# Mutating a nanobody against TusB

The target is TusB, a subunit of a sulfurtransferase complex from Gammaproteobacteria. The binder is a nanobody (VHH), numbered sequentially along its chain rather than by an antibody scheme.

Target sequence: MILHTINKPAALRLCEKLIQADDQVILIEEGVYLANTDMPGEVSVICTDAMARGWDVGDVKQIDYAEFVSLTVQAEKVCNWF

Starting nanobody: QVQLVESGGGLVQAGGSLRLSCAVSGRTDSIDTAGWFRQAPGKEREFVATIRWRSGTTLYADSVKGRFTISRDTAKNMVFLQMNSLKIEDTALYYCAVLLIIESDPGRFEIYEWYWGQGTQVTVSS

Computed backbone of the complex, before any changes:
């Protein structure tokens, strides 16, 4: 399993074909605006980034930074997309 | 490649203190984050503390906040964990770890991996 972070909507095109169904996708910073769109993988948002932007992420799982660290440990690799 | 060597574990009474050390060698210019993790018997490995290598920004698990302090020495490539007010539930195998940047394409992506030490045992007795 690979963990992907996406920091803005435009960065999705760099990675969308590389994300497998069991991969984790963490939306950070402006990437939270991708919540509730068609997304590959298992999607979560960083709760503080969604809150700071006042963005309603709907049913998308929100995680704190401690949960994020735990996910990075479980992953084979962590890929940050800008 | 990269090697992490932990030391400072041992047996200590509840309420006591220990200081863990970790020496990192190899690929030290690629360290993004260092951390301490622990695994008690029958439990999953859990996050204890992390420190961003360049900025020194720290993060702690709620269970250790206020009792444990992570630090690093970037000149000597050392990571430390000061553990105060130890409790029986802090008994675990403690691992030093570093998150390395293994590939970078500036402005597009960075790829990271965790690298682990062998662990050092901390046992807290009543």
């Amino acid at each position: 399993m690979i963990l992907h972070t996406i920091n803005k909507p435009a960065a999705l095109r760099l990675c969308e074909k590389l994300i497998q169904a069991d991969d984790q996708v963490i939306l950070i910073e402006e990437g939270v605006y991708l919540a509730n769109t068609d997304m590959p993988g298992e999607v979560s948002v960083i709760c503080t980034d969604a809150m700071a932007r006042g963005w309603d992420v709907g049913d998308v799982k929100q995680i704190d930074y401690a949960e994020f660290v735990s996910l990075t440990v479980q992953a084979e690799k962590v890929c940050n997309w800008f | 490649q990269v090697q992490l060597v932990e030391s400072g574990g041992g047996l200590v009474q509840a309420g006591g203190s220990l200081r863990l050390s970790c020496a990192v060698s190899g690929r030290t210019d690629s360290i993004d984050t260092a951390g301490w993790f622990r695994q008690a018997p029958g439990k999953e490995r859990e996050f204890v503390a992390t420190i961003r290598w360049r900025s020194g920004t720290t993060l702690y698990a709620d269970s250790v906040k206020g009792r444990f302090t992570i630090s690093r020495d970037t000149a000597k490539n050392m990571v430390f964990l000061q553990m105060n007010s130890l409790k029986i539930e802090d008994t675990a195998l403690y691992y030093c770890a570093v998150l390395l940047i293994i590939e970078s394409d500036p402005g597009r992506f960075e790829i990271y991996e965790w690298y682990w030490g062998q662990g050092t045992q901390v046992t807290v007795s009543s």

The site on TusB comprises a helical face (Y65, A66, F68, V69, T72, V73), a strand from K77 to W81 flanked by E76 and F82, and L14 from another helix. In the starting design, the binder's F37, F47, L59, W114 and W116 cover the helical face. Its CDR3 runs along the strand, with backbone hydrogen bonds from binder R108, E110 and Y112 to target F82, N80 and V78, respectively.

All structures and binding effects here are computed, not measured. Each mutant is made from, and compared with, the best design so far, called the incumbent.

## 1. L59M + I102P + G107R

With L59M + I102P + G107R installed, the nanobody is predicted to be a far inferior binder. M59, in CDR2, still meets target Y65. In CDR3, P102 gives up isoleucine's contact with target K77, and R107 loses glycine's light touch on target F82. Binder Y112 and E113 also lose their packing against target V78 and K77. This suggests a disturbed loop, though no single mutation can be blamed.

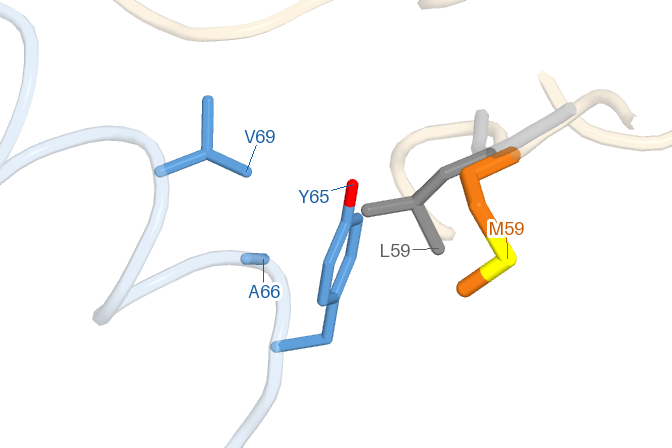
L59M near target Y65, A66 and V69, with the old side chain gray, the new one orange and target residues blue. In every panel, a dashed line is a polar contact in that particular model; the discussion ignores those that don't recur across predictions.

## 2. E113H

For E113H, the computed result is a large loss relative to the incumbent. The CDR3 glutamate lies against target K77, whereas histidine leaves it and hydrogen bonds to the backbone of target E76. A long, acidic side chain probably suits the neighboring lysine better, and the new bond does not compensate.

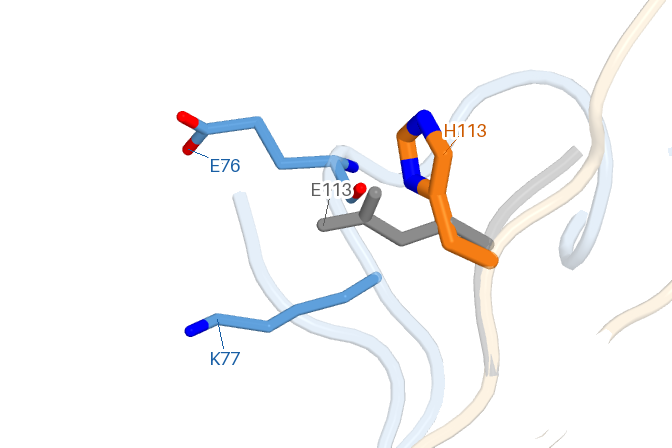
E113H beside target E76 and K77.

## 3. E110W + I111Y + E113D

The expected effect of E110W + I111Y + E113D is much weaker binding. In the incumbent, these CDR3 residues cover target N80 and F82 (E110), K77 and C79 (I111), and K77 again (E113). The mutant cannot be placed reliably on TusB, so its contacts are unknown. Adding two bulky rings to the paired segment may be too disruptive.

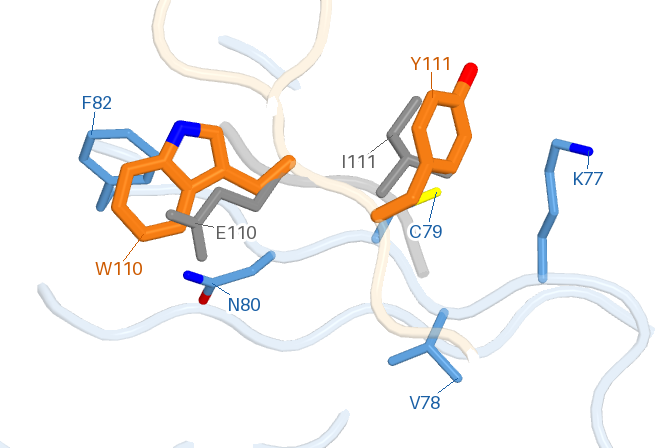
E110W and I111Y with target K77, V78, C79, N80 and F82.

## 4. E110Q + Y112F + W114N

Carrying E110Q + Y112F + W114N, the design is modelled as a much poorer binder. Q110 preserves glutamate's contacts, while F112 keeps its backbone bond but stops packing against target N80. W114 rests on target T72 and V73 and hydrogen bonds to T72. The smaller N114 still touches V73 and bonds to the target backbone at T72, V73, A75 and E76.

Binder E113 gains a salt bridge to target K77, and binder L59 replaces F37 against target V69. The added polar bonds may be poor compensation for tryptophan's broad surface, but W114N is not isolated here.

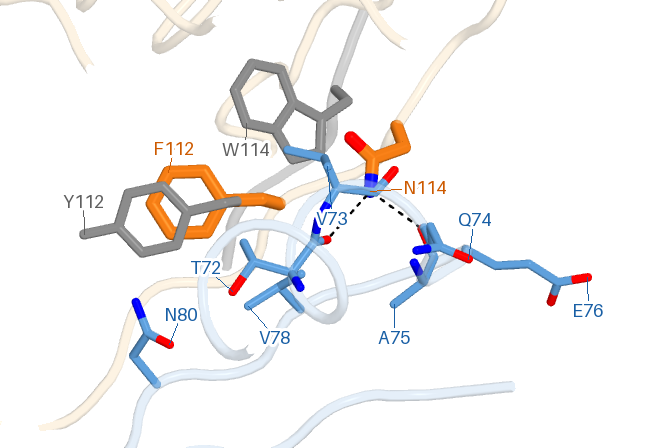
W114N and Y112F along target T72 to E76, V78 and N80.

## 5. I111Y

Predicted binding for I111Y falls far below the incumbent's. Isoleucine touches both K77 and C79 on the target strand. Tyrosine retains only K77, and binder E113 loses its own contact with that lysine. The ring is probably too bulky to sit between these target side chains.

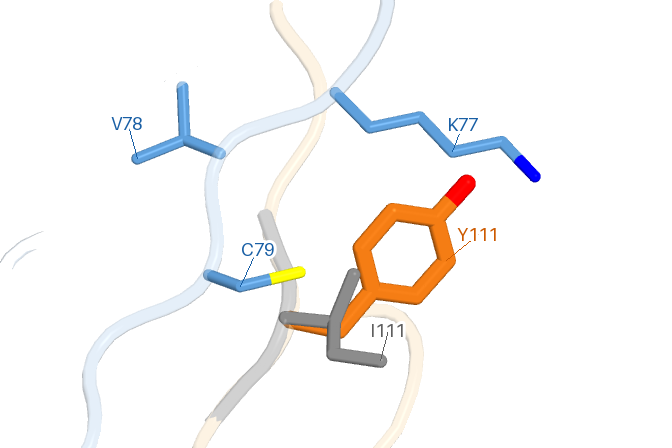
I111Y beside target K77, V78 and C79.

## 6. T50R + L59M + Y112W

The predicted effect of T50R + L59M + Y112W is that binding gets much weaker. In CDR2, R50 loses threonine's slight contact with target V69, and M59 only grazes target Y65. W112 retains tyrosine's contacts, and binder E110 adds a hydrogen bond involving the backbone at target N80. With the strand pairing intact, a large, charged residue near the nonpolar helical face is a plausible but unproven cause.

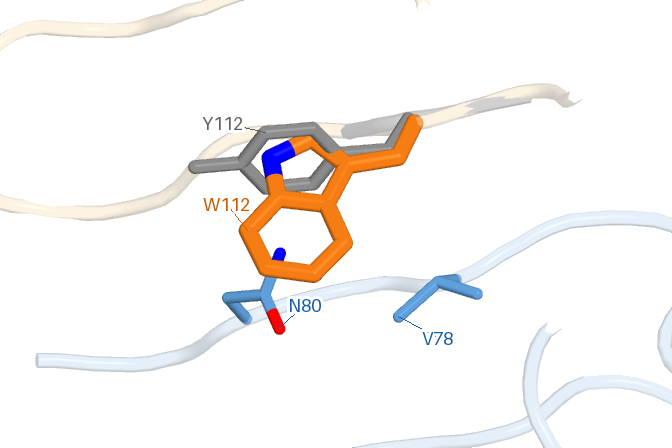
Y112W beside target V78 and N80.

## 7. T50S + F109Y + Y112W

With T50S + F109Y + Y112W in place, the nanobody is predicted to be an inferior binder. S50 no longer reaches target V69, while Y109 lies against target W81 as phenylalanine does. W112 keeps the old contacts and extends to target F68, but binder E113 parts from target K77. Any benefit from the larger ring is evidently outweighed.

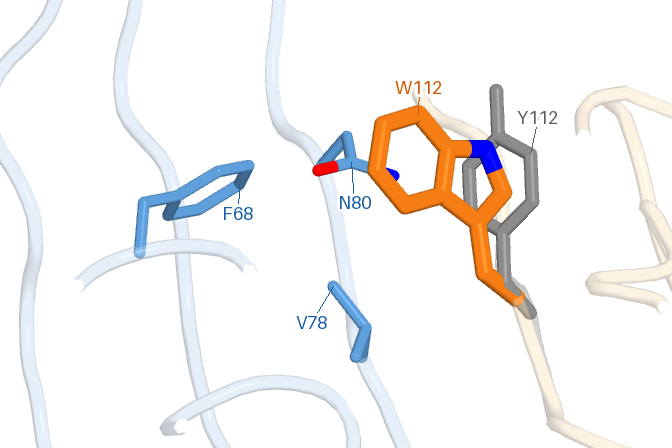
Y112W with target F68, V78 and N80.

## 8. L59Y + I102R + Y112F

For L59Y + I102R + Y112F, the computed result is rough parity, so the incumbent stays. Y59 maintains contact with target Y65, which now also touches binder F47 and hydrogen bonds to binder T50. R102 leaves the like-charged target K77. F112 keeps its backbone bond to target V78, with its ring against N80 but no longer V78. Gains and losses may cancel, but neither I102 nor the Y112 hydroxyl appears indispensable.

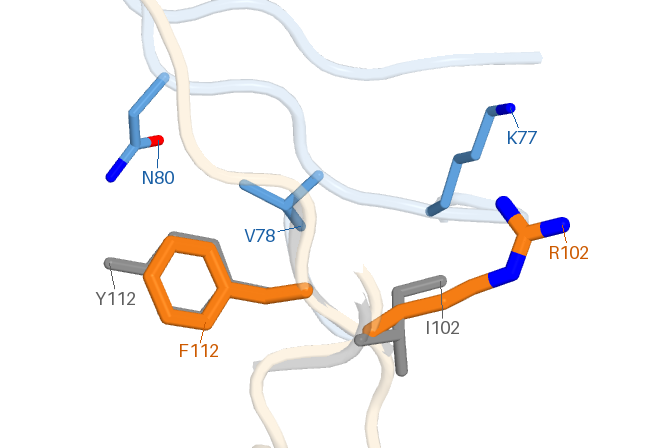
Y112F and I102R near target K77, V78 and N80.

## 9. E113D

E113D is expected to weaken binding. Aspartate keeps the charge but is one methylene shorter, and it trades contact with target K77 for a faint touch on target E76. As histidine also loses K77, the inference is that this position needs glutamate's reach, and that charge alone is insufficient.

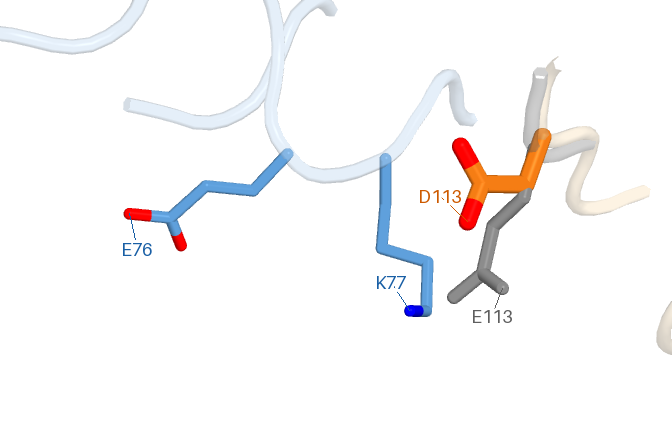
E113D beside target E76 and K77.

## 10. I111D

With I111D installed, the design is modelled as a poorer binder. Aspartate still touches target K77 and C79, and even forms a salt bridge with the lysine. That probably fails to repay the cost of partly burying a charge and removing a branched residue well suited to strands. Taken with tyrosine, it suggests that position 111 prefers a moderately sized hydrophobic side chain.

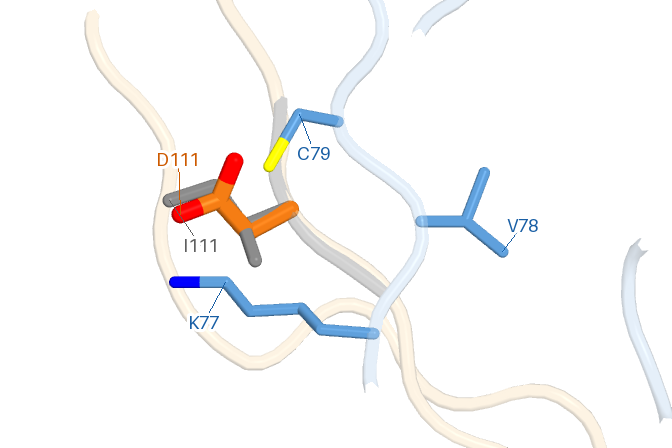
I111D beside target K77, V78 and C79.

## 11. Y112P

The predicted result for Y112P is a large loss against the incumbent. Tyrosine lies against target V78 and N80 and pairs its backbone with V78, but the mutant yields no trustworthy complex. Proline lacks an amide hydrogen and restricts the backbone, so it likely breaks a pairing that phenylalanine and tryptophan both preserve.

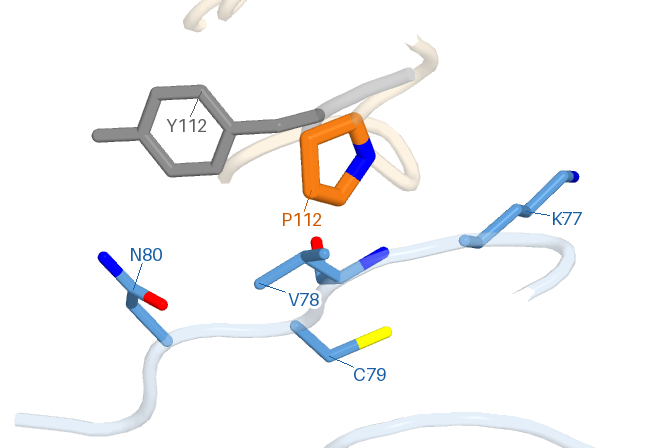
Y112P, laid onto the earlier design's pose, with target K77, V78, C79 and N80.

## 12. F109P

The predicted effect of F109P is far weaker binding. Proline still touches target W81, but the backbone bond from binder R108 to target F82 disappears, as does the packing of binder Y112 against target V78. The damage extends to either side, suggesting that proline distorts the paired segment.

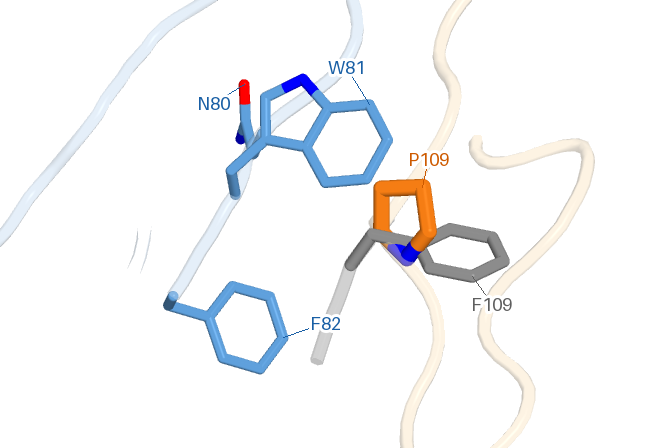
F109P beside target N80, W81 and F82.

## 13. G107S

With G107S installed, the nanobody is predicted to be a superior binder, and it becomes the incumbent. Serine, like glycine, only brushes target F82, so the contacts do not explain the gain. It may limit flexibility just before the paired part of CDR3.

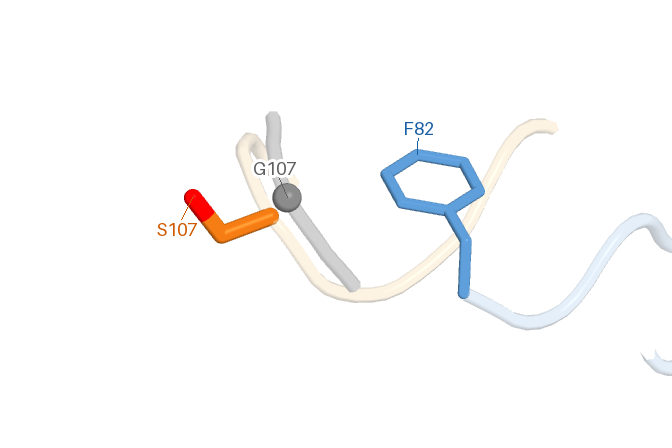
G107S near target F82.

## 14. S107Q + R108S + F109L

For S107Q + R108S + F109L, computed binding is about level with the incumbent, which is retained. Q107 still skims target F82. S108 loses arginine's contact with target L14 but keeps the backbone bond to F82. L109 holds target W81 and adds C79, while binder Y112 loses its packing against target N80. This stretch seems to accept different side chains while its backbone stays paired.

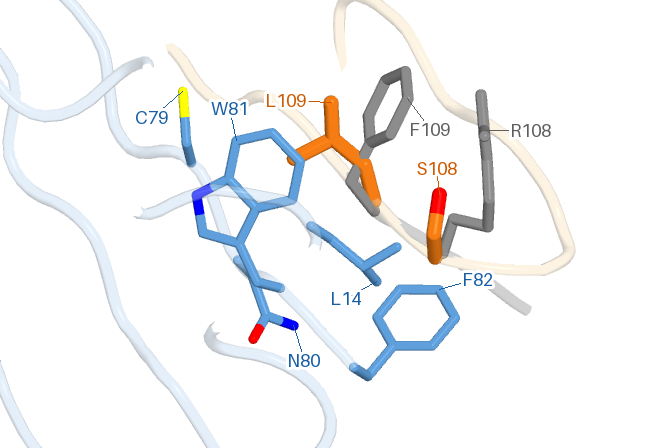
R108S and F109L with target L14 and C79 to F82.

## 15. S30G

S30G is expected to strengthen binding, and it is carried forward alongside G107S. Neither residue at this CDR1 position makes lasting contact with TusB, and binder Y112 actually loses its packing against target V78 and N80. The contacts therefore offer no explanation, although glycine could let CDR1 settle differently.

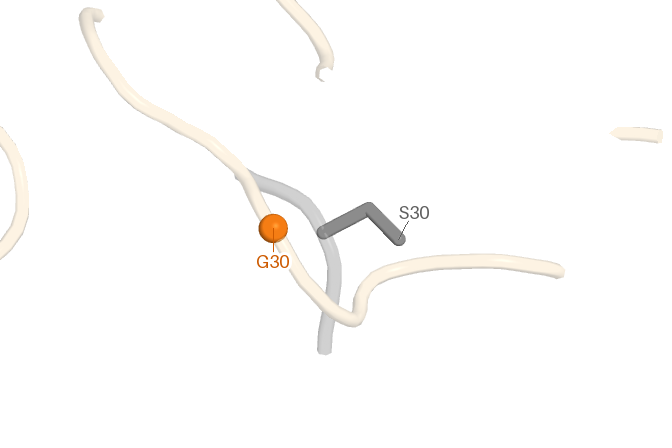
S30G, with no target residue close enough to be drawn.

## 16. L99V + I102T + E113D

Bearing L99V + I102T + E113D, the design is modelled as a far inferior binder. V99 loses leucine's marginal contact with target V78. T102 and D113 both leave target K77, with D113 just grazing E76. Added packing from binder E110 against target N80, and from binder Y112 against V78 and N80, does not make up for this. E113D is unfavorable alone, and shortening the other CDR3 side chains may compound it.

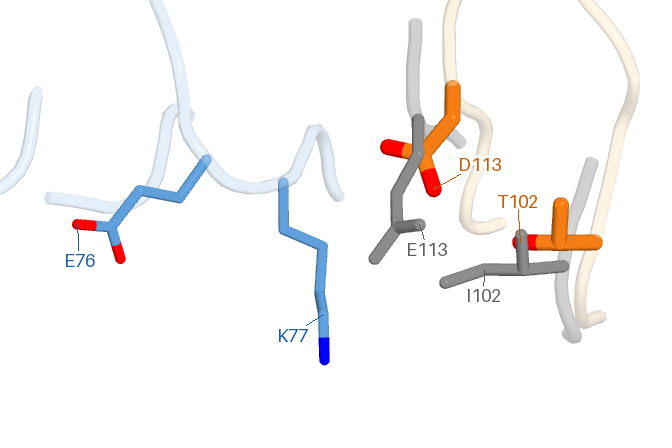
E113D and I102T near target E76 and K77.

## 17. T33M + R52W + R108K

The predicted result for T33M + R52W + R108K is a gain, giving a new incumbent. Binder T33 and R52 make no persistent contact, whereas M33 in CDR1 reaches target V69 and W52 in CDR2 lightly touches target F68. K108 preserves arginine's contact with target L14 and its backbone bond to F82, and binder L59 adds target A66. Fuller hydrophobic coverage of the helix is a reasonable explanation, though the individual contributions cannot be separated.

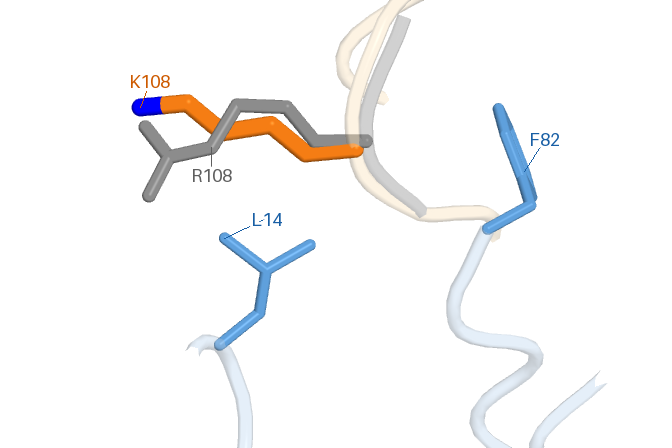
R108K with target L14 and F82.

## The best design and what TusB asks of a binder

The best design carries S30G + T33M + R52W + G107S + R108K. It is predicted to bind far better than the starting nanobody, and its interface is modelled with confidence.

Final nanobody: QVQLVESGGGLVQAGGSLRLSCAVSGRTDGIDMAGWFRQAPGKEREFVATIWWRSGTTLYADSVKGRFTISRDTAKNMVFLQMNSLKIEDTALYYCAVLLIIESDPSKFEIYEWYWGQGTQVTVSS

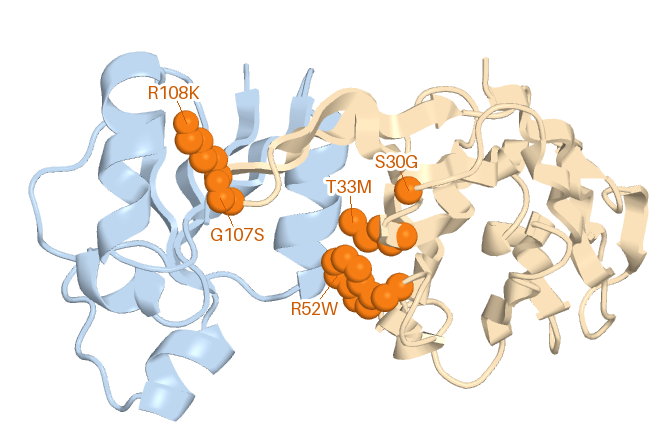
The final complex, with TusB pale blue, the nanobody pale orange and the side chains that differ from the start as orange spheres.

The predictions favor a CDR3 whose backbone at 108, 110 and 112 pairs with target F82, N80 and V78. Along it, they favor a hydrophobic residue at 109 against target W81, isoleucine at 111 between target K77 and C79, an aromatic residue at 112, and glutamate at 113 reaching K77. Position 108 is more permissive, and serine at 107 and glycine at 30 help for reasons the contacts leave open.

On the helical face, the predictions favor largely nonpolar coverage: binder M33, F37, F47 and T50 around target V69, L59 on target Y65 and A66, W114 on target T72 and V73, and W116 on V73. Support for these comes from contacts and combined mutations only.

They disfavor proline at binder 109 or 112, tyrosine or aspartate at 111, and histidine or aspartate at 113. An extra hydrogen bond or salt bridge is no assurance of better predicted binding when it costs a well-fitting side chain.